# Designing a minibinder against a Lentisphaerota 8-oxo-dGTP diphosphatase

This site on the 8-oxo-dGTP diphosphatase from Lentisphaerota posed a mixed chemical problem: leucines, prolines and aromatic rings lay among charged side chains and exposed backbone. A binder had to cover the greasy surface without leaving polar groups buried and unpaired. The starting point was a helical minibinder of 65 residues.

Target sequence: MRKPIINVCGAVIRRGSKILICGRAPGTKLAGYKEFPGGKAEPGETLSECLRREIREELGTEIYTLDTAYQAWVELPDRIFHLHFIRSVIQDGAPEPSPQENQSMEWLETAELDSVNMLPADVGIAKLLAESARKTAES

Starting binder: MTKEELEKELLELAEEMQKNYDEYVEENGDIADQLFKIAKKYLEKKGIKDVDEKDIAEILEDFII

Computed backbone of the complex, before any changes:
Amino acid sequence: MRKPIINVCGAVIRRGSKILICGRAPGTKLAGYKEFPGGKAEPGETLSECLRREIREELGTEIYTLDTAYQAWVELPDRIFHLHFIRSVIQDGAPEPSPQENQSMEWLETAELDSVNMLPADVGIAKLLAESARKTAES
Amino acid sequence: MTKEELEKELLELAEEMQKNYDEYVEENGDIADQLFKIAKKYLEKKGIKDVDEKDIAEILEDFII
Repeated sequence: MRKPIINVCGAVIRRGSKILICGRAPGTKLAGYKEFPGGKAEPGETLSECLRREIREELGTEIYTLDTAYQAWVELPDRIFHLHFIRSVIQDGAPEPSPQENQSMEWLETAELDSVNMLPADVGIAKLLAESARKTAES
Repeated sequence: MTKEELEKELLELAEEMQKNYDEYVEENGDIADQLFKIAKKYLEKKGIKDVDEKDIAEILEDFII
């Protein structure tokens, strides 16, 4: 029997040279670790629908999605997580993003994304984005 | 060992992978793809044996969104 695949979406929301990054709330597991905002797709959702729903829930704002910047597969004994990190833009006129679930939120320089404690599954995209930003700045 | 103790060990692994990312990628390829294998090798190196793989998987899910 084949393992079920669980789709998970993370939003790469840029504002100038910065990316919106969230952090796990104090007093929870992995407190202080950083992550791209997002979550698991629900049955019947497209990835865009999932990400828009998660951003409304977590940050109280509206986005639209563009292209997928990065993908990863995390295989566990009984399931596979297929991660999609999708470039996104806050809609004109939408409320400013603000934490709705007790998480931290900050706009971090893209070039420094690989110097914060990212969740293990988010380290790859963070490193990719940071290295790309530093190469552009050095050119 | 308790699930809480296992969780603490795997959180130490998370910190090590962050600090040594390039080494983990060179040895294992995609860290995300190999996360379960990496966790089992780490526990073995620390002498931790006979851990329920379901417990490992539950804890590793927290390392994913």

Nothing was measured; all structures and outcomes here came from a prediction model. Each round altered the working design, meaning the best binder up to that point.

## 1. A32R

Binder A32, in helix 3, grazed target A72, W73 and V74. A32R weakened predicted affinity and was dropped. The arginine only brushed target W73, V74 and E75, so it probably added bulk and charge without gaining a firm partner.

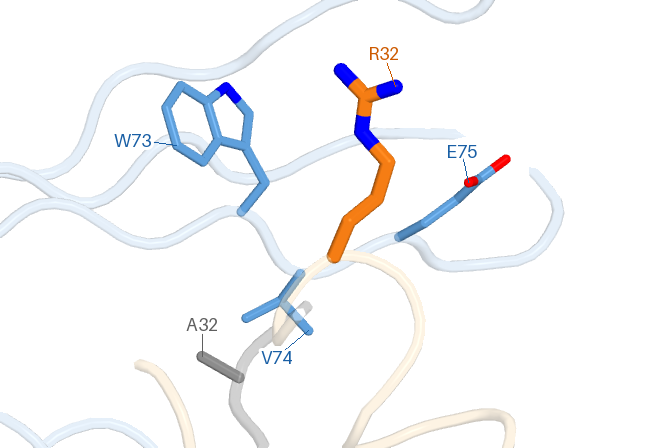
A32R near target W73, V74 and E75, with the old binder laid onto the new pose, the old side chain gray, the new one orange and target residues blue. Throughout, dashed lines are the polar contacts of just the one model drawn; the text counts only contacts that most of the models share.

## 2. A57K and E61I

In helix 4, binder A57 rested against target L76 and P77, while binder E61 formed salt bridges with target K40 and R79 and leaned on F81. For this variant, predicted affinity fell sharply relative to the working design. The model could not place it reliably. Removing an acid and adding a lysine near a basic patch plausibly spoiled the charge match, though neither change was tested alone.

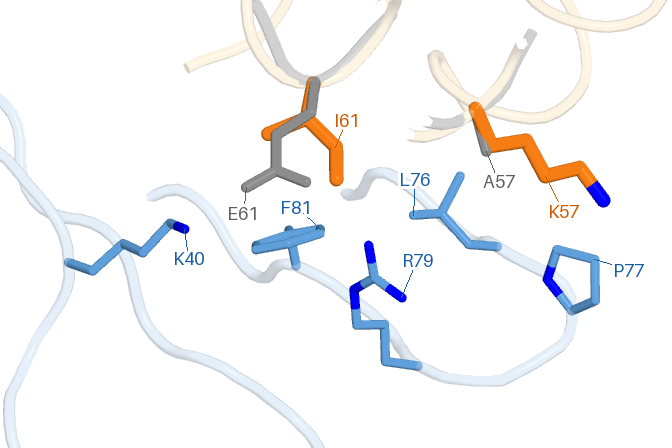
E61I and A57K with target K40, L76, P77, R79 and F81.

## 3. L11K, F36L and E61S

Binder L11 touched target L30, binder F36 met target P77, and binder E61 bridged target K40 and R79. In terms of predicted binding, these changes made the binder far inferior to the working design. No dependable pose emerged. Losing the acid was again a plausible cause, confounded by changes at hydrophobic contacts.

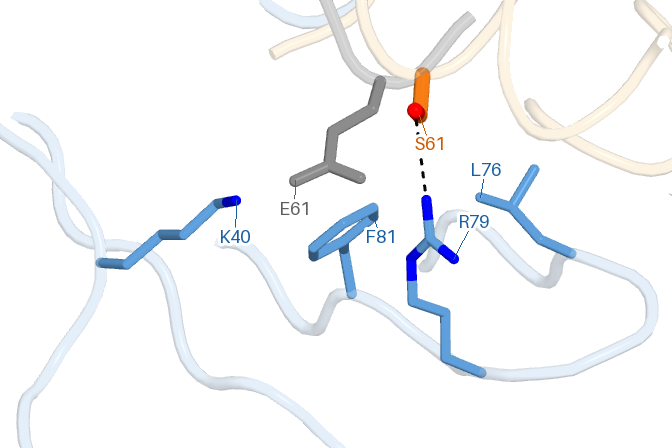
E61S with target K40, L76, R79 and F81.

## 4. E15A, D22I, E53A and F63G

Binder F63 lay against target L30 and P120, its backbone hydrogen-bonded to that of target A121. Binder E15 and E53 skimmed target Y33 and P77, respectively, and binder D22 had no lasting partner. The model expected binding to fall steeply and left the pose uncertain. Glycine may have both vacated a hydrophobic patch and loosened helix 4, but its share could not be separated.

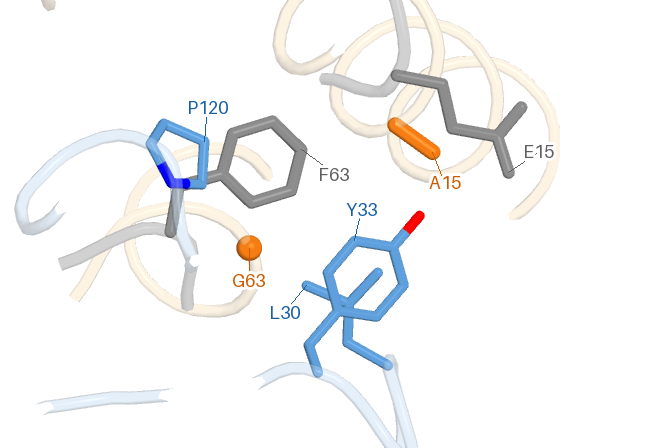
F63G and E15A with target L30, Y33 and P120.

## 5. E58D

Binder E58, in helix 4, made only glancing contact with target R79. The predicted effect of E58D on binding was an improvement, and it entered the working design. The aspartate formed a salt bridge with that arginine, suggesting that the shorter side chain positioned its charge better. The gain came even though binder K54 now sat near the like-charged target R79.

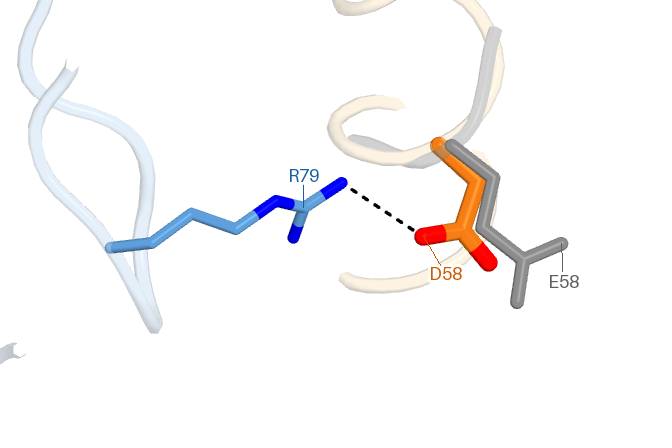
E58D beside target R79.

## 6. A32F

Binder A32 lightly touched target A72, W73, V74 and A121. A32F greatly weakened predicted affinity. The ring reached target P120 and A121, but binder M17 lost target P120 and binder A14 lost target Y33. The phenylalanine apparently competed with helix 1 for space; together with the arginine result, this suggested a position suited to a small residue.

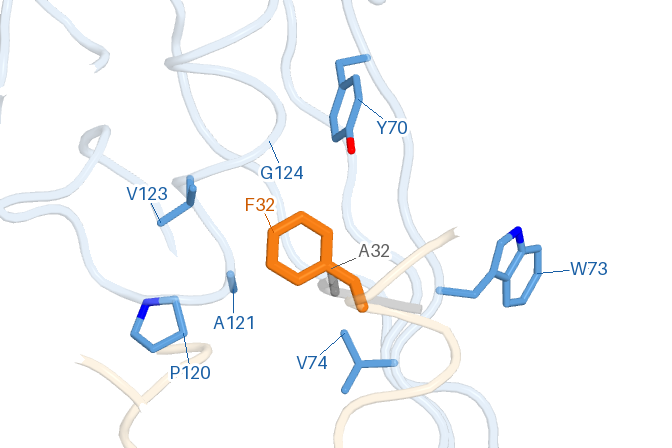
A32F among target W73, V74, P120 and A121.

## 7. Q18V and D33E

Binder Q18 and D33 hydrogen-bonded to the target backbone at V116 and W73, respectively. For this variant, predicted affinity rose, and both changes were kept. The valine traded its hydrogen bond for contact with target N117, while the glutamate retained its bond and also lay along target A72 and W73. Hydrogen bonds involving backbone appeared between binder E15 and target Y33, and between binder A57 and target R79. A closer overall fit was the likely benefit.

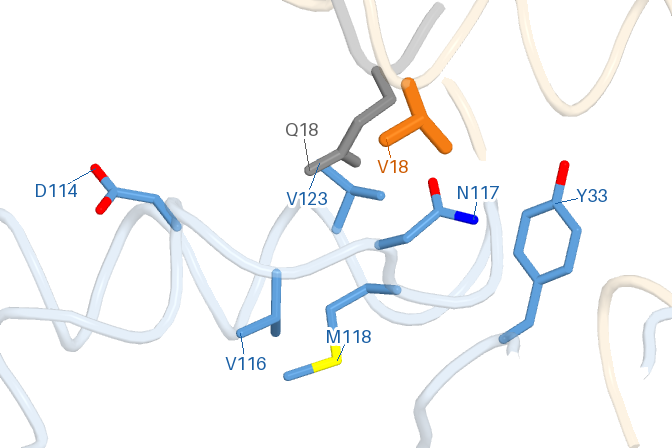
Q18V with target Y33, V116 and N117.

## 8. E7D, Y21T, I31F and E33Y

Binder E7 paired with target K29, and binder Y21 covered target V123 and K127. Binder I31 grazed target P120, while binder E33 held target A72 and W73. In modelled binding, the variant was inferior to the working design. The aspartate kept the salt bridge and the phenylalanine gained target P120 and V123, but the threonine and new tyrosine made only faint contact. Those losses, including the bond to the target W73 backbone, presumably outweighed the gain.

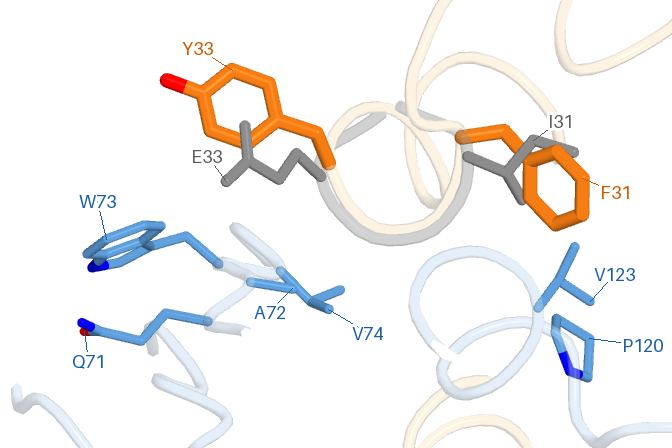
E33Y and I31F with target A72, W73, P120 and V123.

## 9. L11F, F36Y, L60F and E61N

Binder L11, F36 and L60 sat against target L30, P77 and L76, respectively, and binder E61 bridged target K40 and R79. The model expected binding to fall substantially. The new rings all maintained contact, but the asparagine scarcely reached the basic pair. Added aromatic surface seemingly could not replace the salt bridges, although the rings may have carried their own cost.

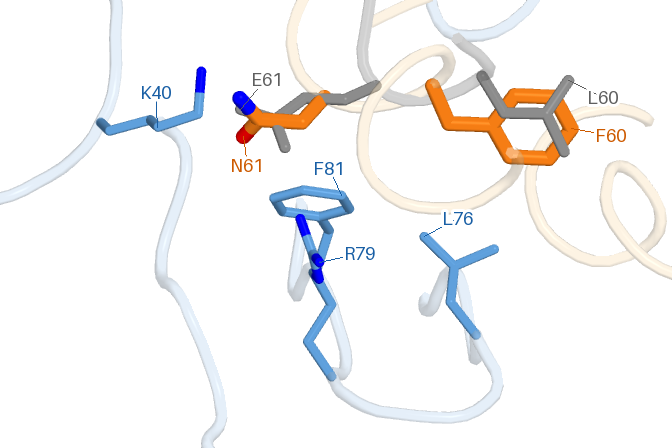
E61N and L60F with target K40, L76, R79 and F81.

## 10. L11D, E16D and K46R

Binder L11, in helix 1, rested on target L30; binder E16 and K46 had no consistent target contact. The computed effect on binding was an improvement, and all three changes were carried forward. Binder D11 only skimmed target L30 and Y33, and the other two stayed unengaged. Elsewhere, binder A14, L35 and D62 settled against target Y33, V74 and K29, respectively. The changed residues' own contacts did not explain the gain.

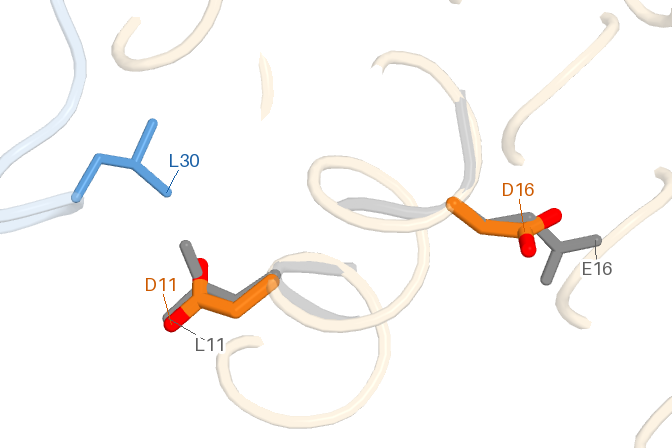
L11D and E16D, shown with target L30.

## 11. D22G, A32L, E33R and F63H

Binder D22 brushed target K127, and binder A32 now touched target A121. Binder E33 engaged target A72 and W73, and binder F63 engaged target L30, P120 and A121. Together the changes weakened predicted affinity. The leucine added target V74 and the arginine stayed on target W73, but the histidine exchanged the phenylalanine's contacts for target K29. Helix 1 also lost contacts with target Y33, so the cost was probably spread across the interface.

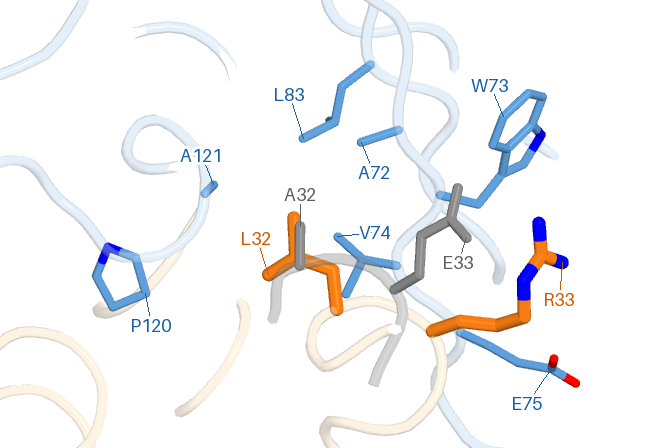
A32L and E33R with target A72, W73, V74 and A121.

## 12. A32V, F36Y, E61D and I65T

Binder A32 met target A121, binder F36 met target P77, and binder E61 paired with target K40 and R79. The binder's terminal I65 covered target V8, G39 and K40. For this variant, expected affinity fell. The new residues preserved most of these contacts, salt bridges included, but binder F63 lost its backbone bond to target A121 and helix 1 lost some packing. Even conservative changes could apparently unsettle the fit.

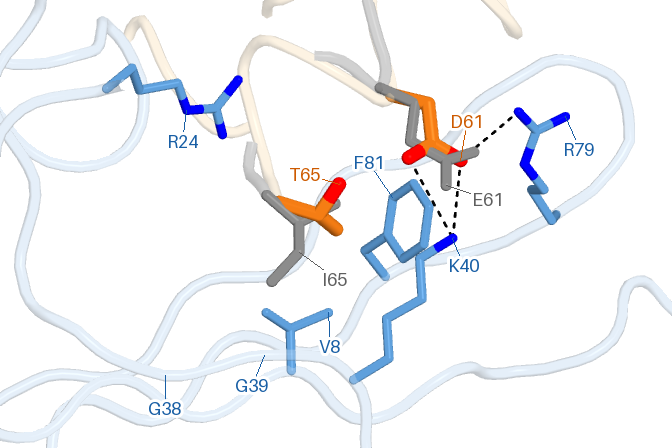
I65T and E61D with target V8, R24, K40, R79 and F81.

## 13. E15K, Y21V, A32L and L60K

Binder E15 hydrogen-bonded with target Y33, and binder Y21 lay over target V123, G124 and K127. Binder A32 and L60 touched target A121 and L76, respectively. In predicted binding, the result was far inferior to the working design. With no trustworthy pose, contacts could not explain it, though a lysine facing target L76 and extra bulk at binder position 32 were reasonable suspects.

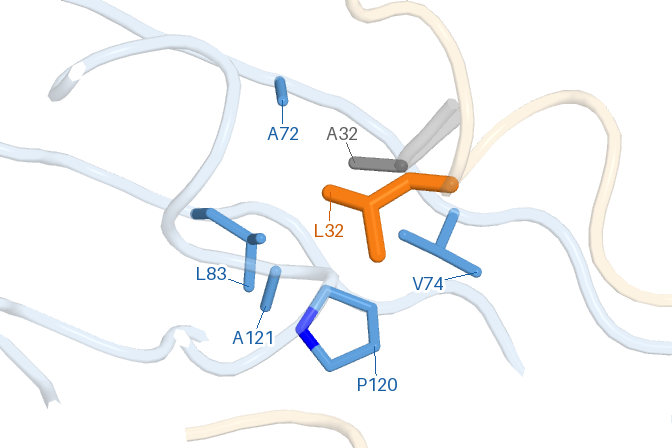
A32L with target A72, V74, L83, P120 and A121.

## 14. M17R, E61V and I64M

Binder M17 leaned on target P120, binder E61 bridged target K40 and R79, and binder I64 nestled among target V74, F81, L83 and A121. The model expected binding to fall sharply. The pose shifted: the arginine found no stable partner, the valine kept only target F81, and the methionine side chain moved to target L76. Losing charge pairing and hydrophobic fit together probably unseated the binder.

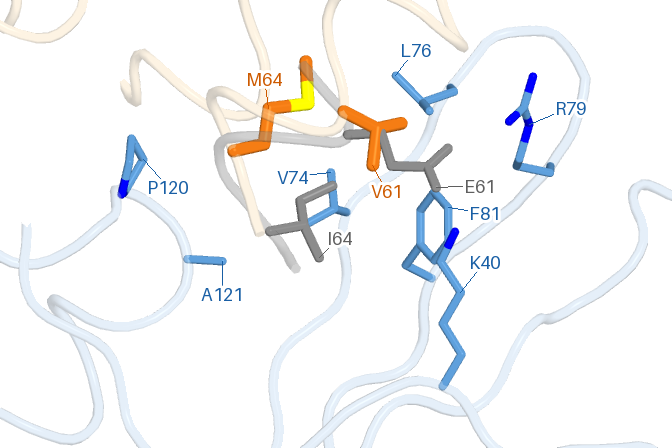
I64M and E61V with target K40, V74, L76, R79 and F81.

## 15. Y21K, N28F, D30N and E53D

In helix 2, binder Y21 covered target V123, G124 and K127, while binder N28 lacked a regular partner. Binder D30 hydrogen-bonded to target Y70, and binder E53 touched target P77. The predicted effect on binding was an improvement, and all four changes joined the working design. The lysine bonded to the backbone of target D114, the phenylalanine remained unengaged, and the others kept their partners. The new hydrogen bond may have helped, but no change was isolated.

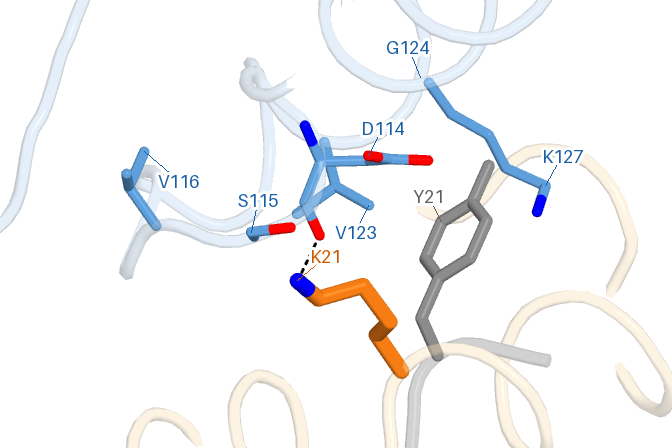
Y21K with target D114, V123, G124 and K127.

## 16. A32Q, E33D, D58Y and I65E

Binder A32 touched target A121, binder E33 lay along target A72 and W73, and binder D58 paired with target R79. Binder I65 covered target V8, K40 and F81. These changes greatly weakened predicted affinity. The glutamine gained hydrogen bonds to target Y70 and A121, and binder E65 gained a salt bridge to target K40. However, the salt bridge from binder position 58 vanished and packing thinned at positions 33 and 65, which likely cost more.

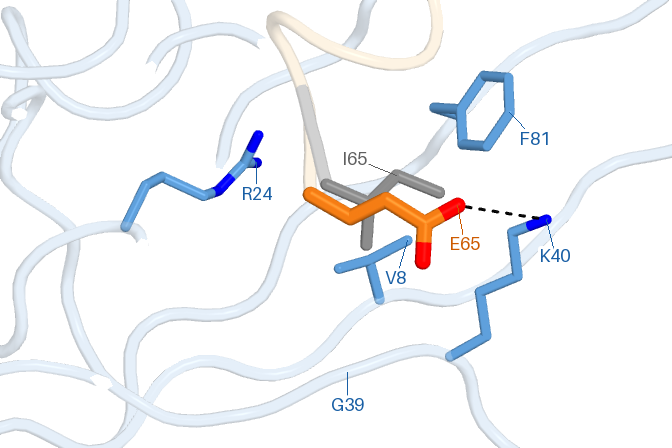
I65E with target V8, R24, K40 and F81.

## 17. D53S and L60Q

In helix 4, binder D53 rested on target P77 and binder L60 on target L76. For this variant, predicted affinity fell far below that of the working design. The serine still touched the proline, whereas the glutamine disengaged, and binder K54 lost a salt bridge to target D78. Uncovering target L76 was a plausible cause, though the serine may have contributed.

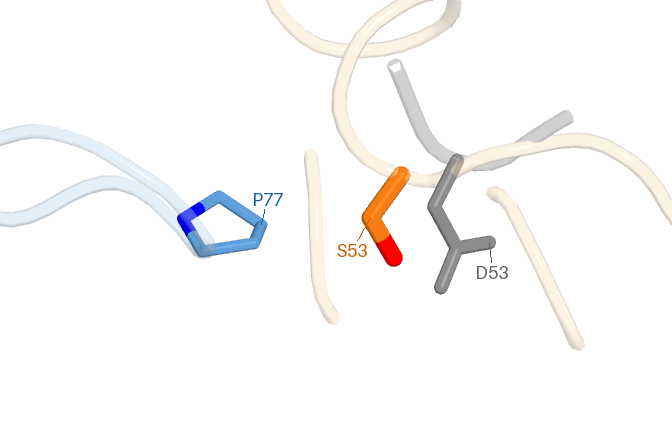
D53S beside target P77, with the old binder laid onto the new pose.

## What the predictions favored

The best design came from round 15 and was predicted to bind far better than the start. It carried L11D, E16D, Q18V, Y21K, N28F, D30N, D33E, K46R, E53D and E58D.

Final binder: MTKEELEKELDELAEDMVKNKDEYVEEFGNIAEQLFKIAKKYLEKRGIKDVDDKDIADILEDFII

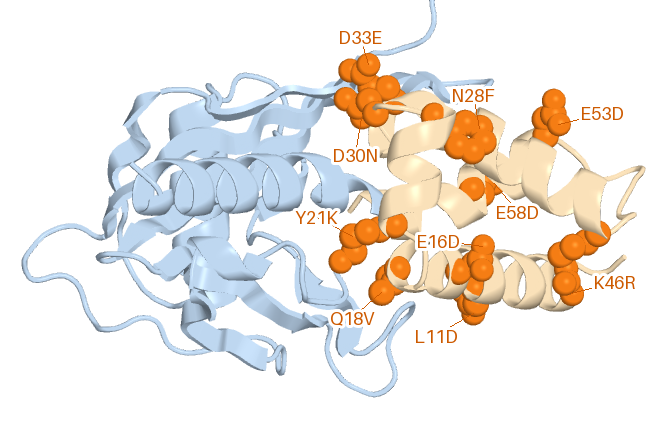
The final complex, with the target pale blue, the binder pale orange and side chains that differ from the start as orange spheres.

The predictions favored acids on helix 4 facing the target's basic patch: binder E61 for target K40 and R79, and binder D58 for target R79. Every variant without an acid at position 61 fared far worse, although each carried other changes.

Around those charges, the model preferred the original hydrophobic residues: binder L60 on target L76, binder F63 on target L30 and P120, binder I64 among target V74, F81 and L83, and binder I65 on target V8. This evidence also came from combined changes.

In helix 3, the favored pairing was a small alanine at binder position 32 and a glutamate at 33 reaching the target W73 backbone. Helices 1 and 2 appeared more adaptable, accepting D11, V18 and K21 while binder M17 stayed on target P120. The predictions argued against enlarging binder position 32, removing the acids at 58 and 61, or putting polar side chains at 60, 63 and 65.